# Designing an antibody against an Asgard acyl carrier protein

The target is an acyl carrier protein from the Asgard group.

Target sequence: MSKLGRFNQLVCEVFKVNESDLSDSATPDDIEDWDSVTHMDLMALFEEEWALGLDVEEITEMTSIGLMKEILRKHGVDL

Starting antibody Fv, numbered sequentially along each chain: VH: EVKLVESGGDLVKPGGSLKLSCAASGFTFSSYSMSWVRQTPDKRLEWVATIYVRRSSTYYPDSVKGRFTISRDNAKNTLYLQIDSLKSEDTAIYFCARLGPFDVMDYWGQGTSVTVSS VL: DIVMTQSPATLSVTPGDRVSLSCRASQTVYLFVHWYQQKSHESPRLLIKFGKLLESGIPSRFSGSGSGSDFTLSINSVEPEDVGVYYCQNDFTVYSTFGGGTKLEIK

This is the structural model for those sequences.
Amino acid sequence: MSKLGRFNQLVCEVFKVNESDLSDSATPDDIEDWDSVTHMDLMALFEEEWALGLDVEEITEMTSIGLMKEILRKHGVDL
Amino acid sequence: EVKLVESGGDLVKPGGSLKLSCAASGFTFSSYSMSWVRQTPDKRLEWVATIYVRRSSTYYPDSVKGRFTISRDNAKNTLYLQIDSLKSEDTAIYFCARLGPFDVMDYWGQGTSVTVSS
Amino acid sequence: DIVMTQSPATLSVTPGDRVSLSCRASQTVYLFVHWYQQKSHESPRLLIKFGKLLESGIPSRFSGSGSGSDFTLSINSVEPEDVGVYYCQNDFTVYSTFGGGTKLEIK
């Protein structure tokens, strides 16, 4: 599975949405199950999946699906 | 400039009702979730209602659930709080607040005073 | 409900002092603690978000630290304009709660 495919799978699983719901512009206001708890669940999964260390600024800047991808790419995750 | 102005606070008797308003300007109101927070006479802050942009879903603590109703009119850039079955413990200054990412309250209004007294 | 406990209740200081205000959560709230300043006859103002991130426009003498259940707001050199009450808040769940506040006053 591609890293983008795996990213989509993790996000859809945690936020309980379909890939069709994952536009780069989607935010917590657009996705009902995206809250502080599920956000941290997802961050833990990203850190485990790709052996990352995300800091507080990075975690809190992931305010859209597109921003998540952007920050992960900065860590060398080839999305 | 983000600005939030509450109104509608009054002196009311127990069992009465009141509707508070919060007029918003300086930002795209319809794009932001909003909350009401009250400050009781002992200076404690208590969150009492949130309305999210998505599906206009609403949330309340048990202390006010069933008596308080948060609503919004995006055409008028106005947030509301309907307060029914008023009790003496509802005496407070009521603030509206705009929610940033992960519900951080990044802007607060100046507050409107509600006093419940027989 | 997650209980937020602030200490001390009151701090009386001299301008230039370094001060620390404590906020403790009854369970882990990870990084979801925010600090607000309320000056006399004013509404609260956001100072620190997510435990340590300084809000735009807030002087750099303010800082935050901690994670999990134990959080600290520090003022490295208190100025007279810092007089007020400081509140911590958790929003780890939608059911947000505030600490009881710490009043900062000048001797």

All structures and binding outcomes here come from computation, not measurement.

## The heavy-chain loop CDR-H2

What happens when heavy serine 57 is mutated to lysine?

Prediction: Binding is improved, and this variant becomes the parent sequence. Ser57 has no steady target contact, whereas the longer, positive Lys57 forms a salt bridge with target Glu32. The charge pairing probably outweighs the loss of heavy Val53's packing on target Asp29.

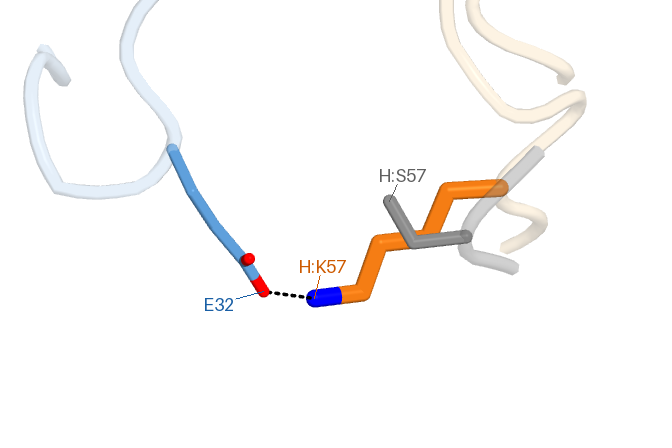
Heavy serine 57 to lysine beside target Glu32, with the old side chain gray, the new one orange and the target blue. Here and below, any dashes link polar atoms that lie close in one sampled model; the discussion ignores those that don't recur across predictions.

## The light chain around target Met40 and Val56

How does light phenylalanine 92 to tryptophan, in CDR-L3, fare?

Prediction: It ranks worse and is dropped. Phe92 rests on target Ser36 and Val37, and the larger ring also reaches Met40. Heavy Arg54 gains target Asp30, but light Tyr30 loses Met40, so in this setting tryptophan may displace a neighbour.

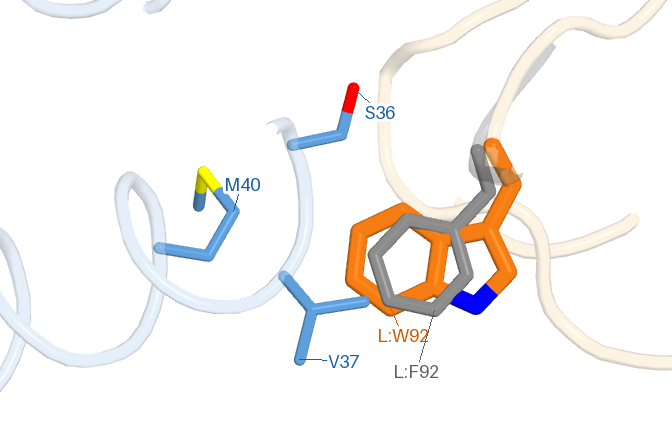
Light phenylalanine 92 to tryptophan, with target Ser36, Val37 and Met40.

What follows from light tyrosine 30 to glutamate together with light lysine 52 to valine?

Prediction: The variant ranks higher, and both mutations are kept. Position 30 still touches target Met40 and position 52 still touches target Val56, while heavy Pro101 gains target Thr63. Valine may suit a nonpolar partner better than lysine does, but neither mutation is tested alone.

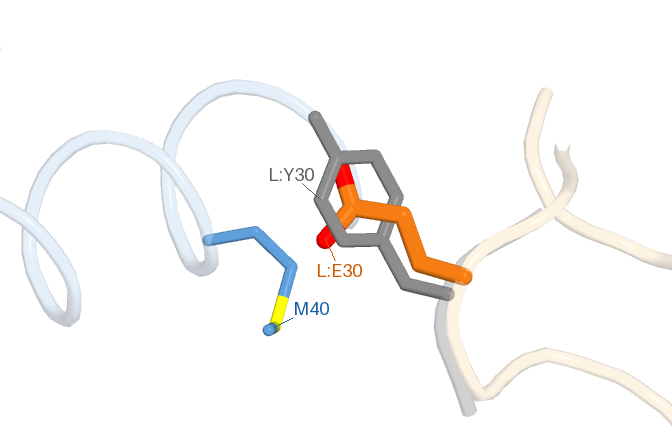
Light tyrosine 30 to glutamate, with target Met40.

Does light leucine 31 to isoleucine, in CDR-L1, make a difference?

Prediction: Binding is improved, and Ile31 joins the parent sequence. Both isomers lie against target Met40 and Val56. Branching nearer the backbone may fit this hydrophobic patch better, though the contacts do not explain the gain.

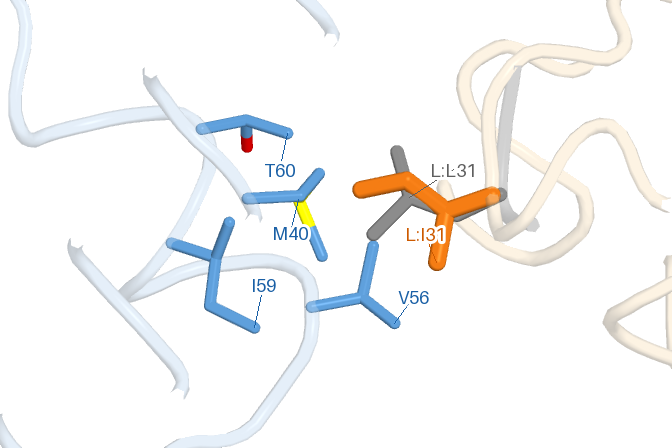
Light leucine 31 to isoleucine, with target Met40, Val56, Ile59 and Thr60.

With these new neighbours, what does light phenylalanine 92 to tryptophan do?

Prediction: Binding is essentially unchanged, so Phe92 stays. Phenylalanine here touches only target Val37, and tryptophan adds Ser36 and Met40. Light Ile31 loses Met40, however, so the changes may cancel.

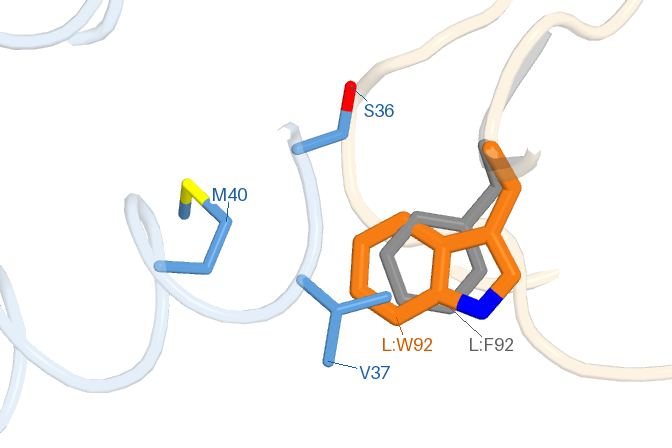
Light phenylalanine 92 to tryptophan near target Ser36, Val37 and Met40.

## The loops facing target Asp29 and Thr60

What is the effect of heavy valine 53 to histidine with heavy phenylalanine 102 to leucine?

Prediction: This variant is expected to be a weaker binder and is discarded. Val53 only grazes target Asp29, while His53 packs against it and forms a hydrogen bond. In CDR-H3, Leu102 retains phenylalanine's contacts with target His39 and Thr60. Heavy Arg54 gains a salt bridge to target Asp30 and heavy Arg55 reaches target Glu32, but heavy Pro101 loses target Thr63. Losing the aromatic ring may outweigh the new polar contacts, though the pair cannot establish that.

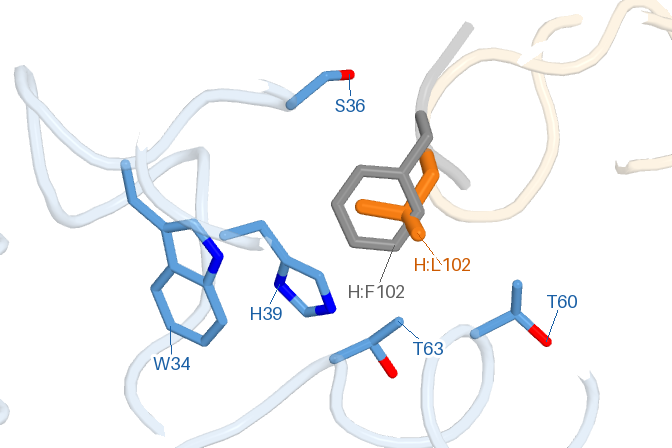
Heavy phenylalanine 102 to leucine, with target Trp34, Ser36, His39, Thr60 and Thr63.

How does CDR-L2 respond to light phenylalanine 50 to serine plus light leucine 53 to threonine?

Prediction: There is a large predicted loss, and the parent sequence stands. Phe50 covers target Thr60, and Leu53 covers target Val56 and Glu57. With two small polar replacements, the complex cannot be modelled with confidence. The lost hydrophobic surface probably matters, but each position's share is unknown.

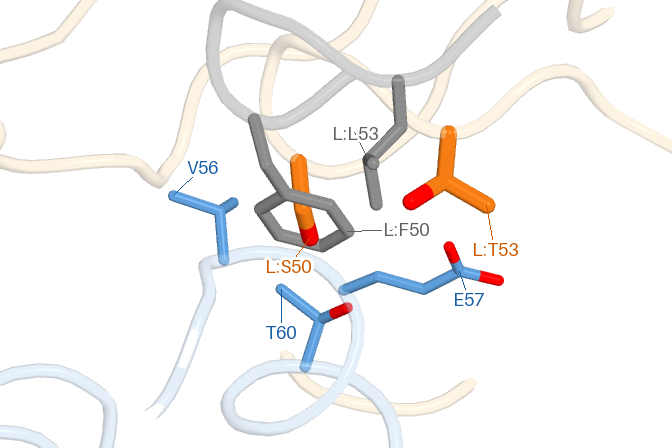
Light leucine 53 to threonine and phenylalanine 50 to serine, with target Val56, Glu57 and Thr60.

What about heavy tyrosine 52 to arginine, in CDR-H2?

Prediction: It ranks about the same and is not kept. Neither side chain touches the target consistently. A positive charge seems to offer little without an acidic partner within reach.

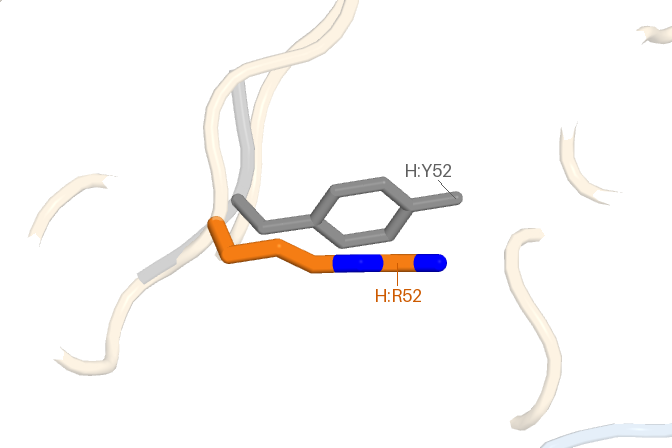
Heavy tyrosine 52 to arginine, with no target residue close enough to draw.

What comes of heavy proline 101 to asparagine, in CDR-H3?

Prediction: Binding is about unchanged, and Pro101 remains. Both residues sit against target Thr63, and heavy Arg54 picks up target Asp30. This contact apparently does not require proline's rigid ring.

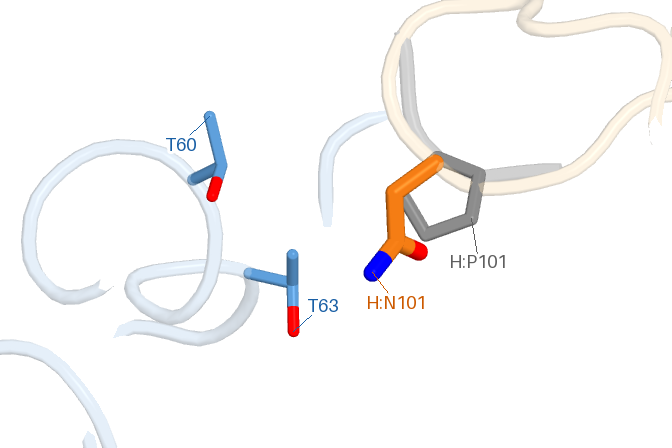
Heavy proline 101 to asparagine, with target Thr60 and Thr63.

How does heavy arginine 54 to alanine compare?

Prediction: It ranks level with the parent sequence, which keeps Arg54. Arginine lies against target Asp29 and Glu32, and alanine retains only Asp29. Arg54 forms no salt bridge in this parent sequence, which may explain why shortening it costs little.

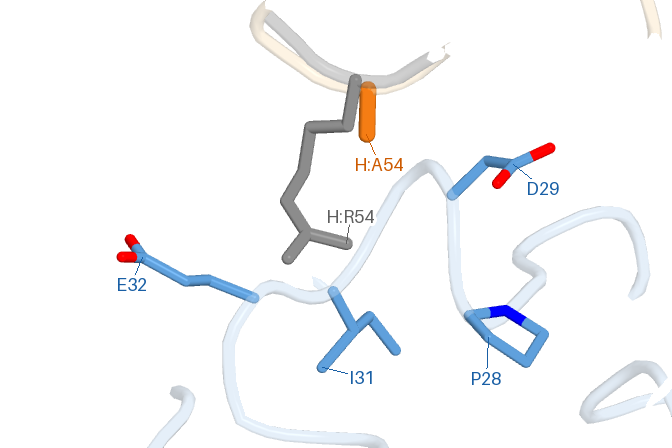
Heavy arginine 54 to alanine, with target Pro28, Asp29, Ile31 and Glu32.

What happens with light phenylalanine 50 to arginine?

Prediction: Binding is sharply reduced, and Phe50 stays. Arg50 still touches target Thr60 and adds a hydrogen bond to its backbone, but the pose shifts. Light Ile31 and Leu53 both lose target Val56, and heavy Phe102 leaves target Thr60 for Pro28, Trp34 and Asp35. Together with the serine-containing variant, this suggests that the nonpolar ring helps seat the light chain.

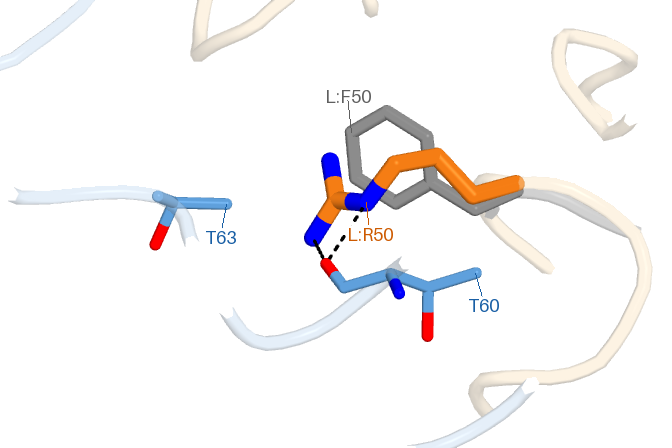
Light phenylalanine 50 to arginine near target Thr60 and Thr63, with the old binder laid onto the new pose.

## Around target Asp29 and Ser36

What results from heavy serine 33 to tryptophan with light aspartate 91 to threonine?

Prediction: The variant ranks better, and both mutations carry forward. In CDR-H1, Ser33 has no steady contact, whereas Trp33 lies against target Pro28 and Asp29 and hydrogen-bonds to Asp29. Light Asp91 only brushes target Ser36, while Thr91 makes a backbone hydrogen bond to it. Heavy Val53 and Arg54 gain backbone hydrogen bonds to target Asp29, and Arg54 gains a salt bridge to Asp30. This network plausibly explains the gain, though neither mutation can take sole credit.

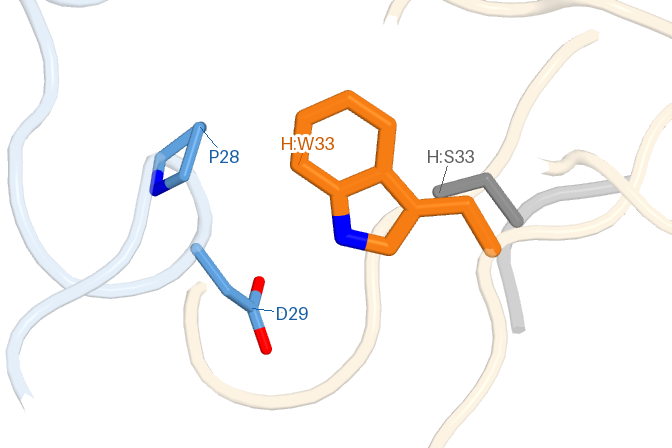
Heavy serine 33 to tryptophan, with target Pro28 and Asp29.

How do heavy arginine 54 to lysine and heavy phenylalanine 102 to isoleucine fare together?

Prediction: They rank far lower and are dropped. Lys54 keeps the backbone hydrogen bond to target Asp29 and the salt bridge to Asp30, but loses the salt bridge to Asp29. Heavy Arg55 also leaves that aspartate. Ile102 holds target His39 and Thr60 but loses Ser36. Either mutation could be responsible.

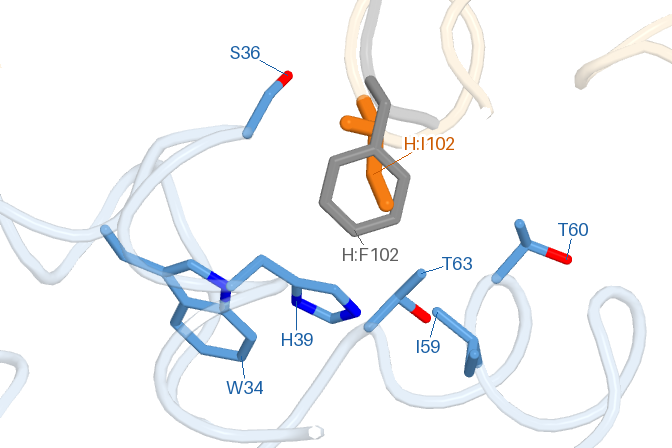
Heavy phenylalanine 102 to isoleucine, with target Trp34, Ser36, His39, Ile59, Thr60 and Thr63.

What does heavy phenylalanine 102 to leucine do alone?

Prediction: This is expected to be a much weaker binder, so Phe102 is retained. Like isoleucine, leucine keeps target His39 and Thr60 but misses Ser36. Every variant with an aliphatic residue here ranks lower, suggesting that the broad, flat ring fills the space beside target His39 better.

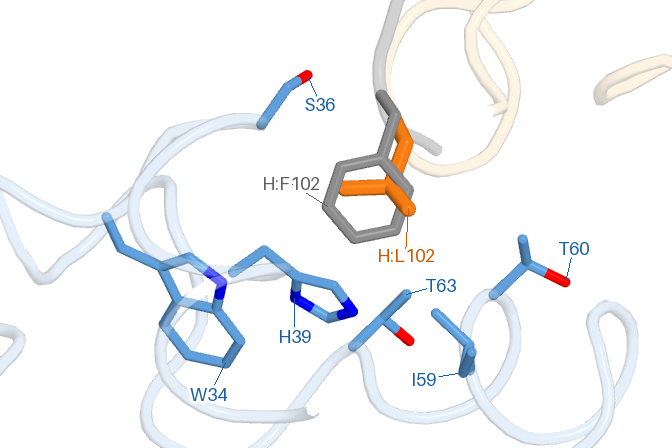
Heavy phenylalanine 102 to leucine among target Trp34, Ser36, His39, Ile59, Thr60 and Thr63.

What follows from heavy tryptophan 33 to leucine with light phenylalanine 92 to tryptophan?

Prediction: There is a predicted gain, and the variant becomes the parent sequence. Leu33 still rests on target Asp29, giving up the hydrogen bond and the Pro28 contact. Heavy Tyr52 now reaches target Asp29, heavy Arg54 hydrogen-bonds to target Thr27, and heavy Arg55 touches target Asp30, while heavy Phe102 loses target Thr60. Light Trp92 extends from target Val37 to Ser36 and Met40, this time without costing a neighbour its Met40 contact. Tryptophan's value seems to depend on context, and the two mutations' contributions cannot be separated.

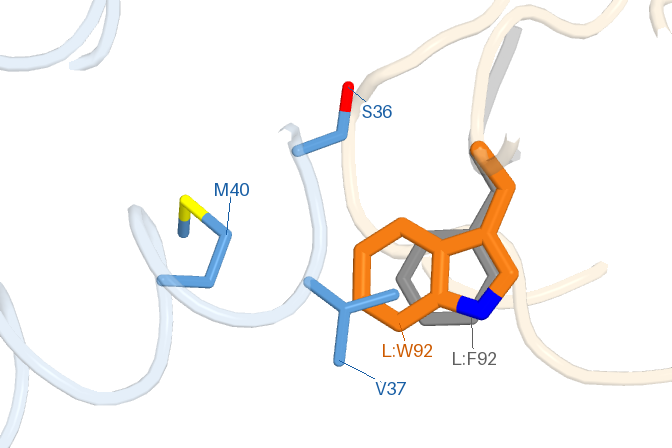
Light phenylalanine 92 to tryptophan beside target Ser36, Val37 and Met40.

What is the effect of heavy arginine 54 to proline?

Prediction: Binding is greatly reduced, and Arg54 stays. Arginine now hydrogen-bonds to target Thr27, makes a backbone hydrogen bond to Asp29, and forms salt bridges with Asp29 and Asp30. Proline, lacking both charge and a backbone NH, only skims Asp29. Heavy Tyr52 and Val53 lose target Asp29, and heavy Arg55 loses its bond to the target Pro28 backbone. Unlike the earlier alanine, proline disrupts an established network and may also distort the loop.

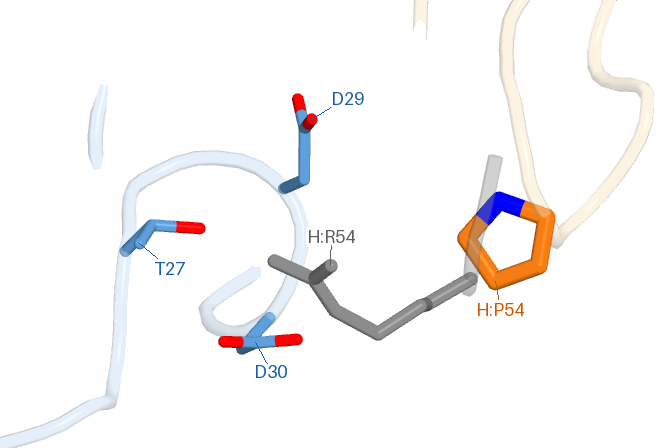
Heavy arginine 54 to proline, with target Thr27, Asp29 and Asp30.

How does heavy valine 53 to aspartate with heavy arginine 54 to alanine compare?

Prediction: It ranks worse and is set aside. Asp53 loses valine's backbone hydrogen bond and puts a negative charge near target Asp29. Ala54 has none of arginine's steady contacts, and heavy Arg55 loses its bond to target Pro28. Repulsion and missing salt bridges could both contribute.

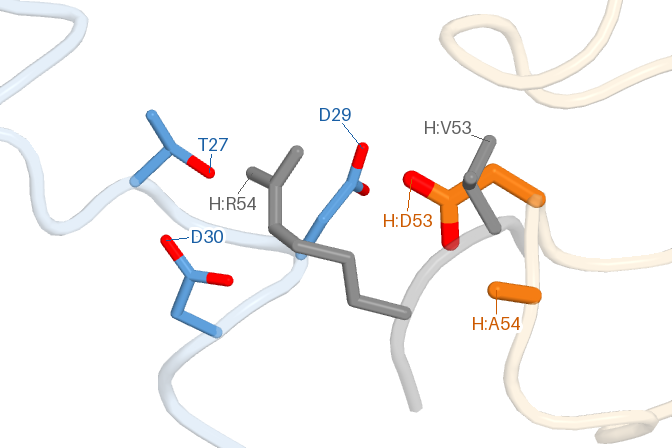
Heavy arginine 54 to alanine and valine 53 to aspartate, with target Thr27, Asp29 and Asp30.

What happens with heavy arginine 54 to glutamine plus light phenylalanine 32 to glycine?

Prediction: The predicted loss is large, and neither mutation is kept. Neutral Gln54 retains its packing and backbone hydrogen bond at target Asp29, but loses both salt bridges and the Thr27 bond. Gly32 gives up phenylalanine's contacts with target Ser36 and Met40. Light Thr91 also loses target Ser36, and heavy Arg55 loses target Asp30. New packing by heavy Phe102 and light Phe50 apparently cannot compensate, though the loss cannot be assigned to one mutation.

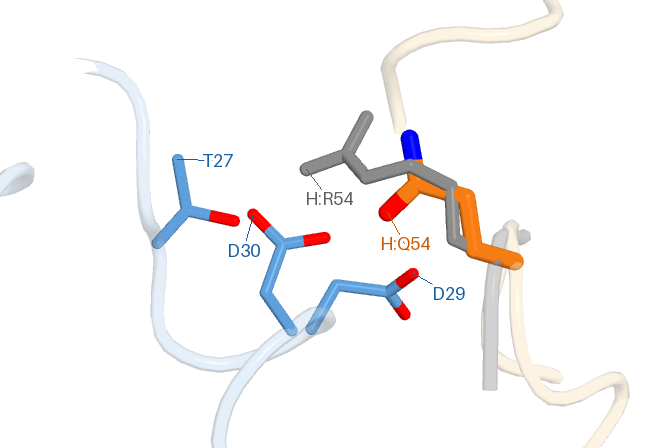
Heavy arginine 54 to glutamine, with target Thr27, Asp29 and Asp30.

## The interface as a whole

The best design ranks far better than the start and has a confidently predicted interface. It carries heavy Leu33 and Lys57, and light Glu30, Ile31, Val52, Thr91 and Trp92.

Final sequence: VH: EVKLVESGGDLVKPGGSLKLSCAASGFTFSSYLMSWVRQTPDKRLEWVATIYVRRSKTYYPDSVKGRFTISRDNAKNTLYLQIDSLKSEDTAIYFCARLGPFDVMDYWGQGTSVTVSS VL: DIVMTQSPATLSVTPGDRVSLSCRASQTVEIFVHWYQQKSHESPRLLIKFGVLLESGIPSRFSGSGSGSDFTLSINSVEPEDVGVYYCQNTWTVYSTFGGGTKLEIK

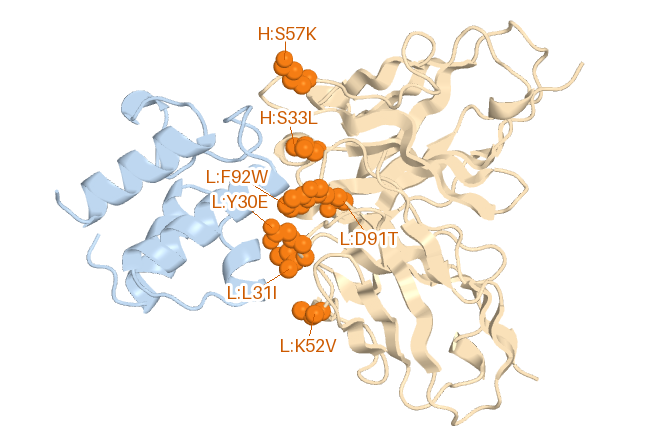
The final complex, with the target pale blue, the binder pale orange and side chains that differ from the start as orange spheres.

At the target's acidic loop, the predictions favor positive side chains that reach a partner: heavy Lys57 for Glu32, and heavy Arg54 for Asp29 and Asp30 once the surrounding network forms. Backbone hydrogen bonds from heavy residues 53 to 55 to target Asp29 complete that network.

On the target's helices, they favor aromatic and branched hydrophobic residues. Heavy Phe102 meets Ser36 and His39, light Phe50 covers Thr60, and light Ile31, Val52 and Leu53 surround Val56. Light Phe32 and, in the right setting, Trp92 cover Ser36 and Met40, with light Thr91 making a backbone hydrogen bond to Ser36.

The predictions argue against aliphatic residues at heavy 102, polar or charged residues at light 50, and proline at heavy 54. Less certainly, since the evidence comes from paired mutations, they disfavor negative charge beside target Asp29 and shrinking light Phe32 or Leu53.